# Mutating a minibinder against a DUF6922 protein

The target is a DUF6922 domain-containing protein from Puia dinghuensis, and the sequence used here may be one domain of it. The binder is a helical minibinder of 91 residues.

Target sequence: MKNTLSPKNEAKSENPNLPPRLFWEFIYEKMKWQTGYETVIERVLDRGNDHEIEELIRFYGWDKVLMVLKDRPIYLMDHCIERACKLFGINKEDTVCYKRKVERGHGWL

Starting binder: NIKSETGLTLEQLKDALEKVKDAYDKVKNLSKEEARKLLKKLIEQKKKYEGFMNKVREKQESDMPQEYLGILFSIVDVLDEVIEIAEKKIQ

In silico complex, binder last:
């Protein structure tokens, strides 16, 4: 009888290799990476560098990050939505975020 | 009871963050005089949200909604950047 443990369960329980500076308002060791994924993804797409975005995609997977970018009501700064959409090969006009930014106009204060 | 500490709903915080991000997108294209006027508003808003942040941090040990706290701190973080850009335009 072969005792084979699935390493993928252990890999999903690990923390992403993301710097504490992105999450300085939290107790980093108590971060809820799996249940709070939408907040983490928005933060990294908006405030992270290219390497951190690559780690985000490695940890959550391409499809989950893309789903959040396209379909969730996150709100990114203009240059961040351009960068993310270019990376995923999609039009910014197809994202909920961009549609929301257009609809808001210039109510910035 | 995070709402009772700040008086703001999650939706109101999301709207505030979106407004600050919109300010970020526009600040580099403002005139010097427009930037000066914006800077006064930004400093006032930063004091307000830093106050809220301090109250919420005092209660972080509970099962605090990660989203609410994250949005509040993001408001302060983006405000700091907009302020820095506005100050440079005035100089």
């Amino acid at each position: 009888m072969k005792n084979t443990l699935s390493p993928k369960n252990e890999a999903k329980s690990e923390n992403p290799n993301l710097p504490p500076r992105l999450f300085w308002e939290f107790i980093y060791e108590k971060m809820k990476w799996q249940t709070g994924y939408e907040t983490v993804i928005e933060r990294v797409l908006d405030r992270g560098n290219d390497h951190e975005i690559e780690e985000l995609i490695r940890f959550y997977g391409w499809d989950k990050v893309l789903m959040v970018l396209k379909d969730r009501p996150i709100y990114l700064m203009d240059h961040c939505i351009e960068r993310a959409c270019k990376l995923f090969g999609i039009n910014k006009e197809d994202t909920v975020c961009y549609k929301r930014k257009v609809e808001r106009g210039h109510g910035w204060l | 009871n995070i709402k009772s500490e700040t008086g703001l709903t999650l939706e109101q915080l999301k709207d505030a963050l979106e407004k600050v991000k919109d300010a970020y997108d526009k600040v580099k294209n403002l005139s010097k005089e427009e930037a000066r006027k914006l800077l006064k508003k930004l400093i006032e808003q930063k004091k307000k949200y830093e106050g809220f942040m301090n109250k919420v941090r005092e209660k972080q040990e509970s099962d605090m909604p990660q989203e609410y706290l994250g949005i509040l701190f993001s408001i302060v973080d983006v405000l700091d950047e907009v302020i820095e850009i506005a100050e440079k335009k005035i100089q």

The site combines exposed aromatic side chains with charged patches. Binder helix 2 runs past target Y75, M77, D78 and the basic R100, K101 and R104, and also meets W108 and L109 at the target's tail, as does helix 3. Helix 4 faces the target's W24–F26 loop and its helical R43 and R47.

Every complex described here is a computed model, and every binding outcome is a prediction rather than a measurement. Each mutant is built on the baseline, the best design so far, and compared with it.

## G70S

G70S leaves the design a stronger predicted binder. In helix 4, binder G70 offers only a backbone hydrogen bond to target R43. Serine keeps that bond, adds one from its hydroxyl and rests against target F26. A small polar side chain seems to suit the space between the arginine and the ring. G70S enters the baseline.

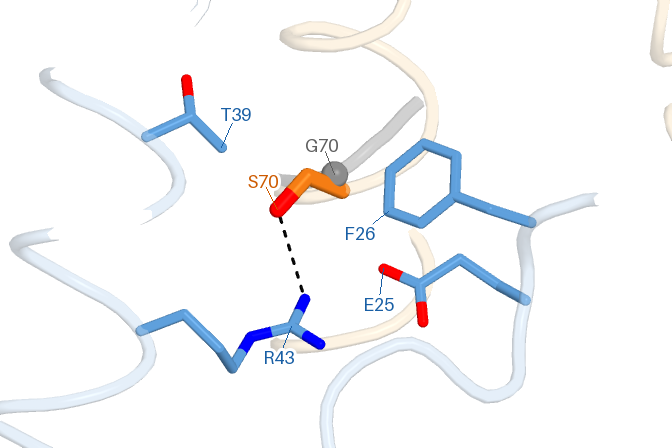
G70S beside target F26 and R43, with the old residue in gray, the new side chain in orange and target residues in blue. The close-ups each come from a single predicted structure, whose polar contacts are dashed; the text follows the consensus of the predictions, so the two can differ.

## Y24S/K26Q

The Y24S/K26Q change sharply decreases predicted affinity. In helix 2, binder Y24 lies against target M77 and H79, whereas serine only grazes M77. Binder position 26 trades contact with target L109 for W108. Losing the ring's broad surface is a plausible cause, though the mutations are not tested separately.

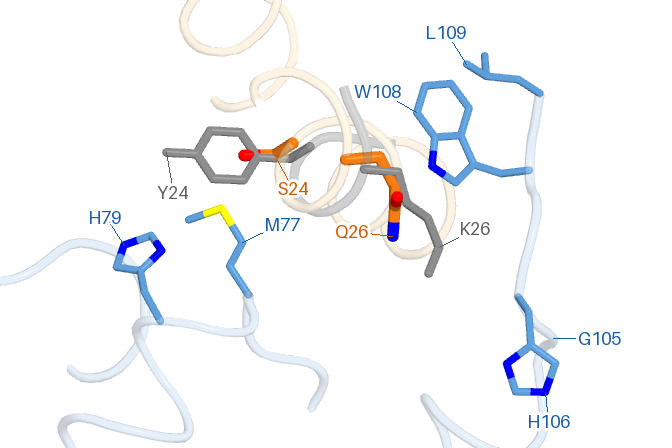
Y24S and K26Q with target M77, H79, W108 and L109.

## D25R/L38F

With D25R/L38F, the binder is expected to bind far worse. Binder D25 normally nestles against target M77 and D78, hydrogen-bonds to the D78 backbone and forms a salt bridge with K101. Binder L38, in helix 3, touches target L109. The mutant cannot be placed reliably on the target, so its contacts are unknown. Arginine might repel K101, but the bulkier phenylalanine could also contribute.

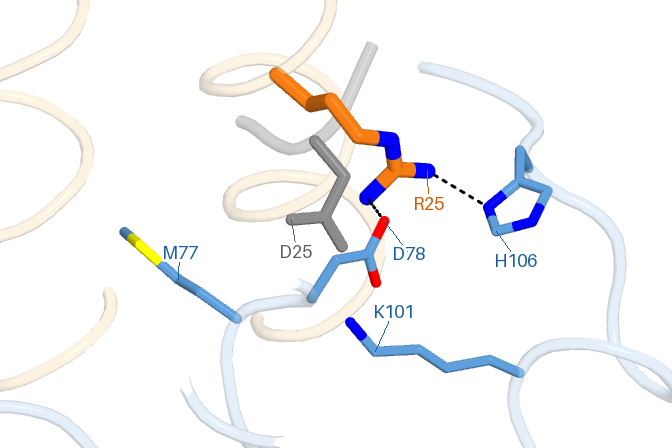
D25R near target M77, D78 and K101.

## E18F/F73Y

E18F/F73Y makes for a much weaker predicted binder. Phenylalanine at binder position 18 still touches target Y75 and R104, and reaches K101, but gives up the glutamate's salt bridges to R100 and R104. Binder Y73 meets target W24 and E25 just as F73 does. Elsewhere, binder K21 loses its bridge to target E42, and binder D22 leaves target Y75. Removing an acid from this basic patch is the likelier explanation, though not an isolated one.

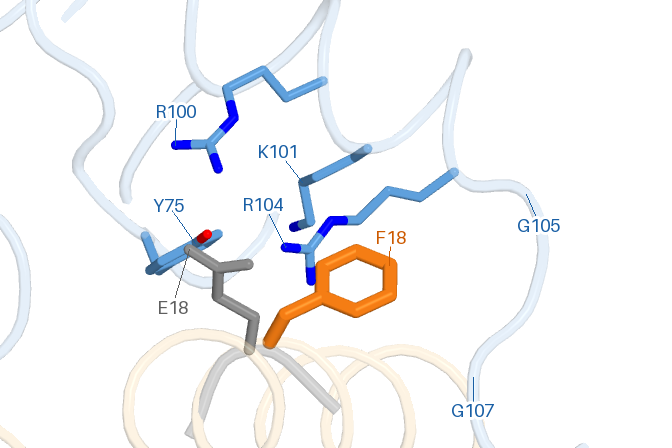
E18F among target Y75, R100, K101 and R104.

## D15K/D25N

The D15K/D25N change lowers predicted affinity steeply. Both mutations remove helix 2 acids, since binder D15 pairs with target R104 and binder D25 with target K101. No dependable binding arrangement emerges. A more positive helix would plausibly suit this basic surface poorly, but the blame cannot be divided.

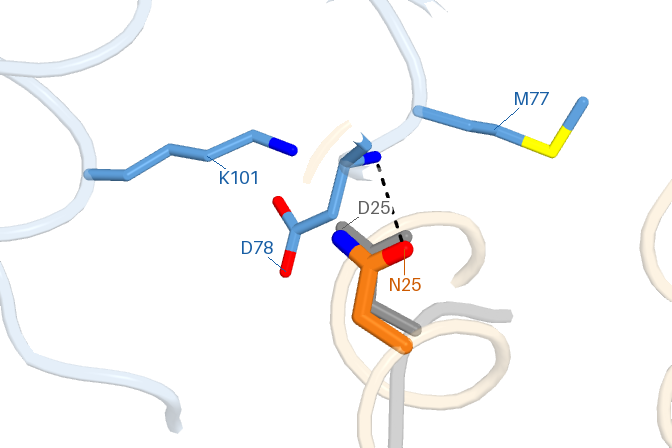
D25N near target M77, D78 and K101.

## D15Q/L42E

As for D15Q/L42E, the binder is predicted to bind worse. Binder D15 loses its salt bridge to target R104, and binder L42, in helix 3, loses its nonpolar contact with target W108. Neither replacement holds a consistent contact with the target, and either loss could matter.

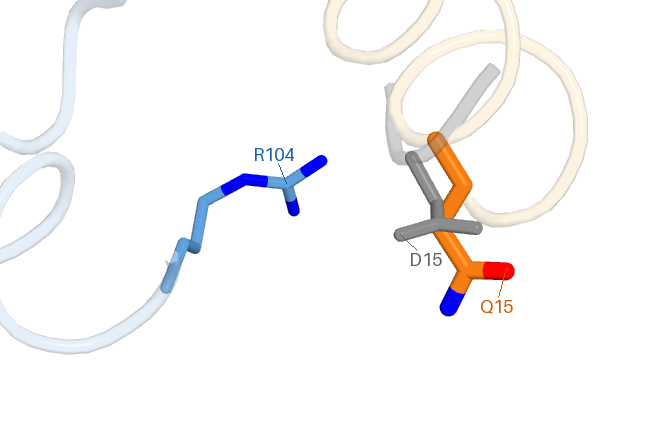
D15Q near target R104.

## D77E

D77E leaves the binder weaker in the prediction. Both acids at this helix 4 position form a salt bridge with target R47, while elsewhere binder L38 loses touch with target L109. The longer side chain may fit less comfortably, but the contacts offer no clear explanation.

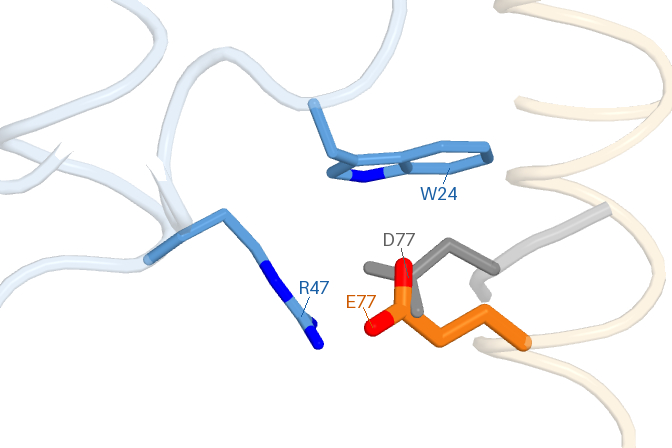
D77E beside target W24 and R47.

## D22F

The D22F change leaves predicted affinity about the same. Binder D22, in helix 2, hydrogen-bonds to target Y75 and bridges to K101 and R104. Phenylalanine gives these up and lies against target H106 and L109 instead, while binder Q66 gains contact with target K32. The new packing may offset the lost polar bonds. The baseline keeps D22.

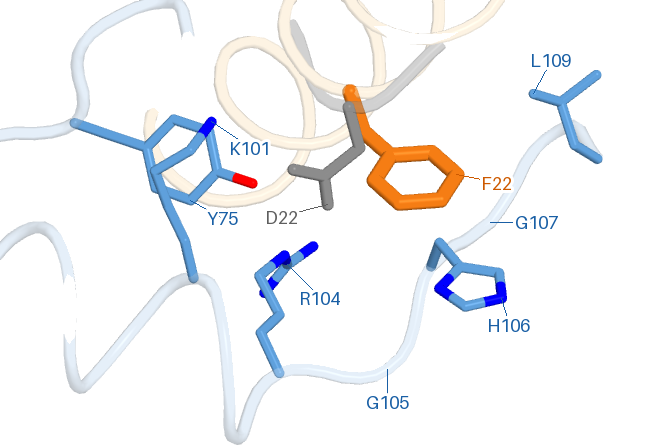
D22F with target Y75, K101, R104, H106 and L109.

## K19Q/Q66M

With K19Q/Q66M, the binder is expected to bind better. In helix 2, binder K19 simply leans on target W108, whereas glutamine also hydrogen-bonds to its backbone and side chain. In helix 4, binder M66 gives up the glutamine's bond to the target K32 backbone, keeps contact with F26 and M31, and reaches T39. Flexible, nonpolar methionine looks suited to this patch, though either mutation could supply the gain. Both enter the baseline.

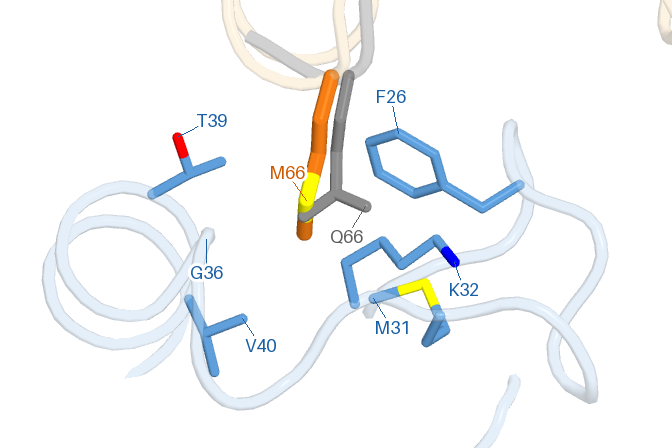
Q66M among target F26, M31, K32 and T39.

## D25Y

D25Y alone yields a far weaker predicted binder. Tyrosine keeps the contacts with target M77 and D78, including the backbone hydrogen bond, and adds a bond to H79, but the K101 salt bridge disappears. Binder K21 also loses its bridge to target E42, and target Y75 exchanges binder D22 for K14 and L17. A small acid that pairs with K101 appears to be worth having, even this close to the target's negative D78.

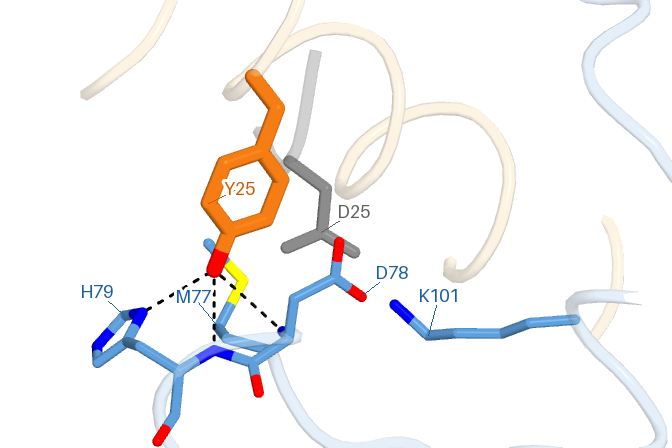
D25Y with target M77, D78, H79 and K101.

## K41Y

The K41Y change has little effect on predicted affinity. Lysine and tyrosine at this helix 3 position both rest against target W108, so a ring seems to offer no advantage over the lysine's hydrocarbon stem. The baseline keeps K41.

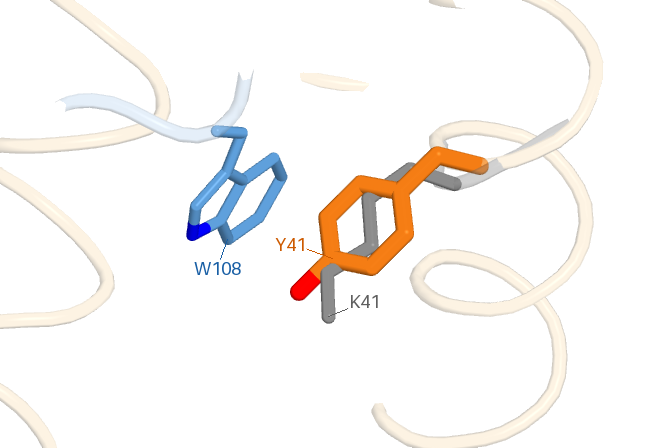
K41Y beside target W108.

## Q19N/L69R

As for Q19N/L69R, the binder ends up with better predicted binding. The shorter binder N19 still touches target W108 but now hydrogen-bonds to R104 instead. In helix 4, binder R69 keeps the leucine's contact with target F26, lies along E25 and hydrogen-bonds to its backbone. Arginine can combine packing and polar bonding in this way, though the credit cannot be assigned to either mutation. Both are carried forward, despite binder L30 losing contact with target L109.

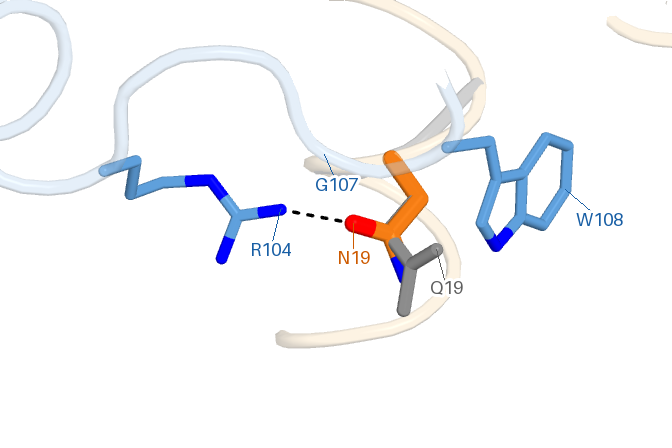
Q19N with target R104 and W108.

## K21R

K21R leaves the binder much weaker in the model. Binder K21, in helix 2, bridges to target E42 and D46 and hydrogen-bonds to the Y75 backbone, with its stem against Y75 and M77. Arginine lies against Y75, L76 and M77 but makes none of those polar bonds, and binder D22 loses Y75 and R104. Charge alone seems insufficient here, and the lysine's compact tip probably fits where a broad guanidinium group does not.

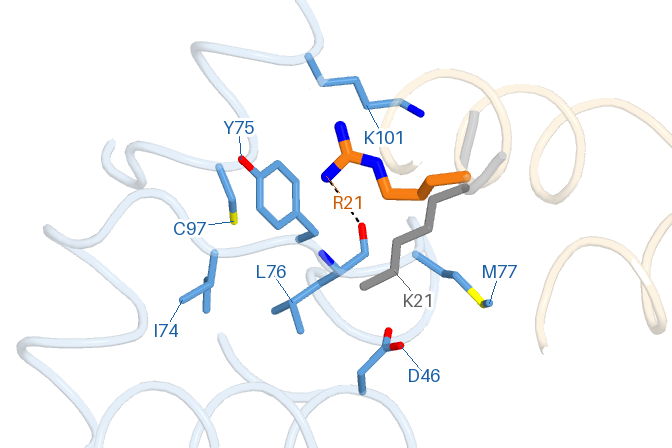
K21R among target D46, Y75, L76 and M77.

## M66V

The M66V change greatly decreases predicted affinity. Binder M66 now spans target F26, M31, G36 and T39, while valine reaches only F26. The bridge from binder K21 to target E42 also goes. Both side chains are nonpolar, so the short, branched valine probably fails to fill the space.

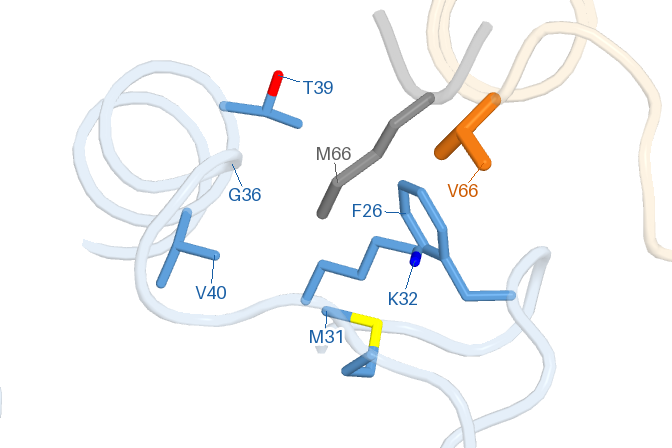
M66V with target F26, M31, G36 and T39.

## K21V/F73Y

With K21V/F73Y, the binder is expected to bind worse. Binder V21 retains only target M77, giving up the salt bridges and backbone bond, and binder D22 again loses target Y75 and R104. Binder Y73 touches target W24 as well as E25. The result fits a need for lysine at position 21, although F73Y is never tested alone.

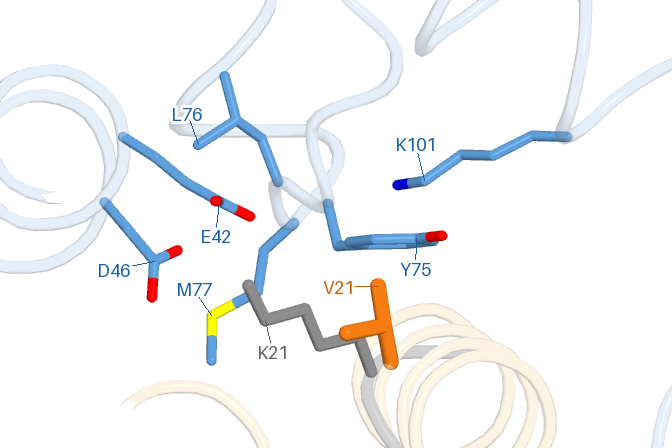
K21V near target E42, D46, Y75 and M77.

## D25N/R69L

D25N/R69L gives a far weaker predicted binder. Binder N25 hydrogen-bonds to target D78 but loses M77 and the K101 salt bridge. Binder L69 still touches target E25 and F26, without the backbone bond. As with D25Y, binder K21 parts from target E42 and binder D22 from target Y75. That resemblance points toward the missing acid, though undoing L69R may add to the loss.

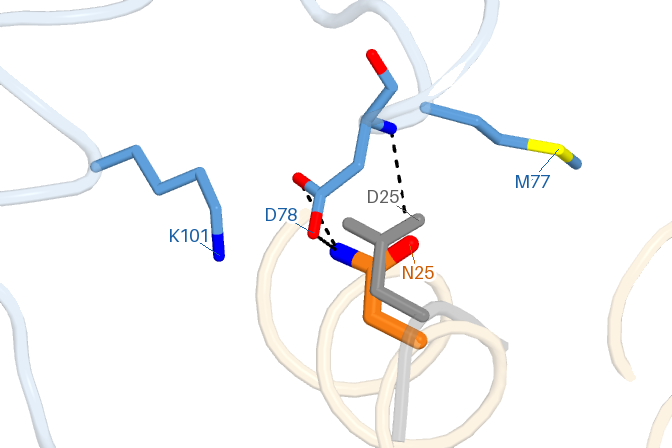
D25N with target M77, D78 and K101.

## D77N

The D77N change does not appreciably alter predicted affinity. Binder N77 keeps the aspartate's contact with target W24 and replaces the R47 salt bridge with a hydrogen bond. Taken with D77E, this suggests that length matters more than charge here. The baseline keeps D77.

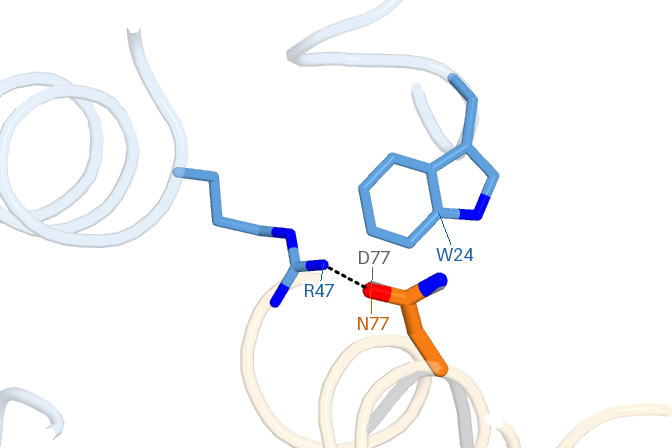
D77N beside target W24 and R47.

## Y24F/M66Y

As for Y24F/M66Y, the binder ends up with poorer predicted binding. Binder F24 keeps the contacts with target M77 and H79, and binder Y66 keeps all of the methionine's partners while adding target K32. The contacts do not explain the decline, which could come from the missing hydroxyl at position 24 or the rigid ring at 66.

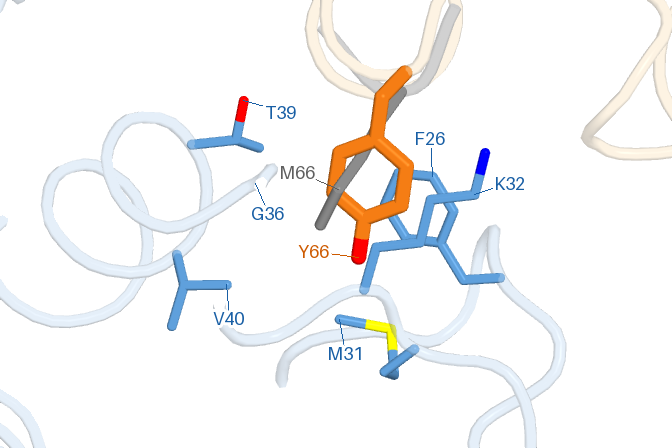
M66Y among target F26, M31, K32, G36 and T39.

## The final design

The best design carries K19N/Q66M/L69R/G70S relative to the start. It is predicted to bind far better than the starting binder, and its interface is modelled with confidence.

Final binder: NIKSETGLTLEQLKDALENVKDAYDKVKNLSKEEARKLLKKLIEQKKKYEGFMNKVREKQESDMPMEYRSILFSIVDVLDEVIEIAEKKIQ

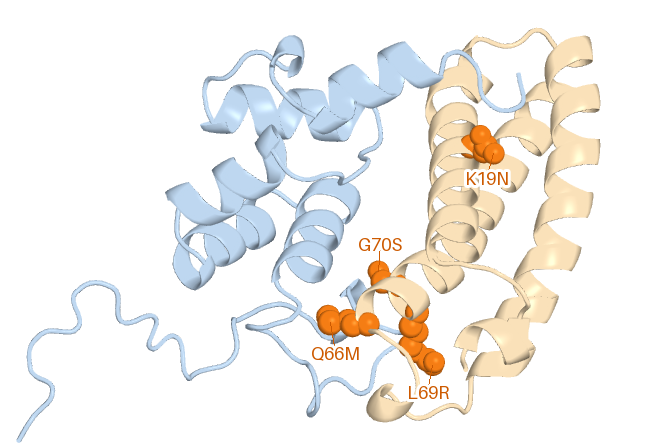
The final complex, with the target in pale blue, the binder in pale orange and side chains that differ from the start as orange spheres.

## What the predictions favor

On helix 2, the predictions favor a precise charge pattern. The clearest preferences are lysine at binder position 21, for target E42, D46 and the Y75 backbone, and aspartate at 25, for target K101. Paired mutations also support keeping binder D15 and E18 against the target's R100/R104 patch, and binder Y24 against target M77 and H79. Binder N19 supplies a neutral hydrogen bond to target R104 while touching W108.

On helix 4, they favor serine at 70 for target R43 and F26, and a long, flexible methionine at 66 for the surface formed by target F26, M31, G36 and T39. Arginine at 69, gained together with N19, reaches the target E25 backbone. Position 77 suits a short polar residue, aspartate or asparagine, facing target R47.

Binder positions 22 and 41 each tolerate an aromatic replacement without predicted benefit. The changes to avoid are removing the acid at 25, replacing the lysine at 21 even with arginine, shortening 66 to valine and lengthening 77 to glutamate. Keeping a residue's charge or nonpolar character does not preserve predicted binding when its reach and shape no longer match the site.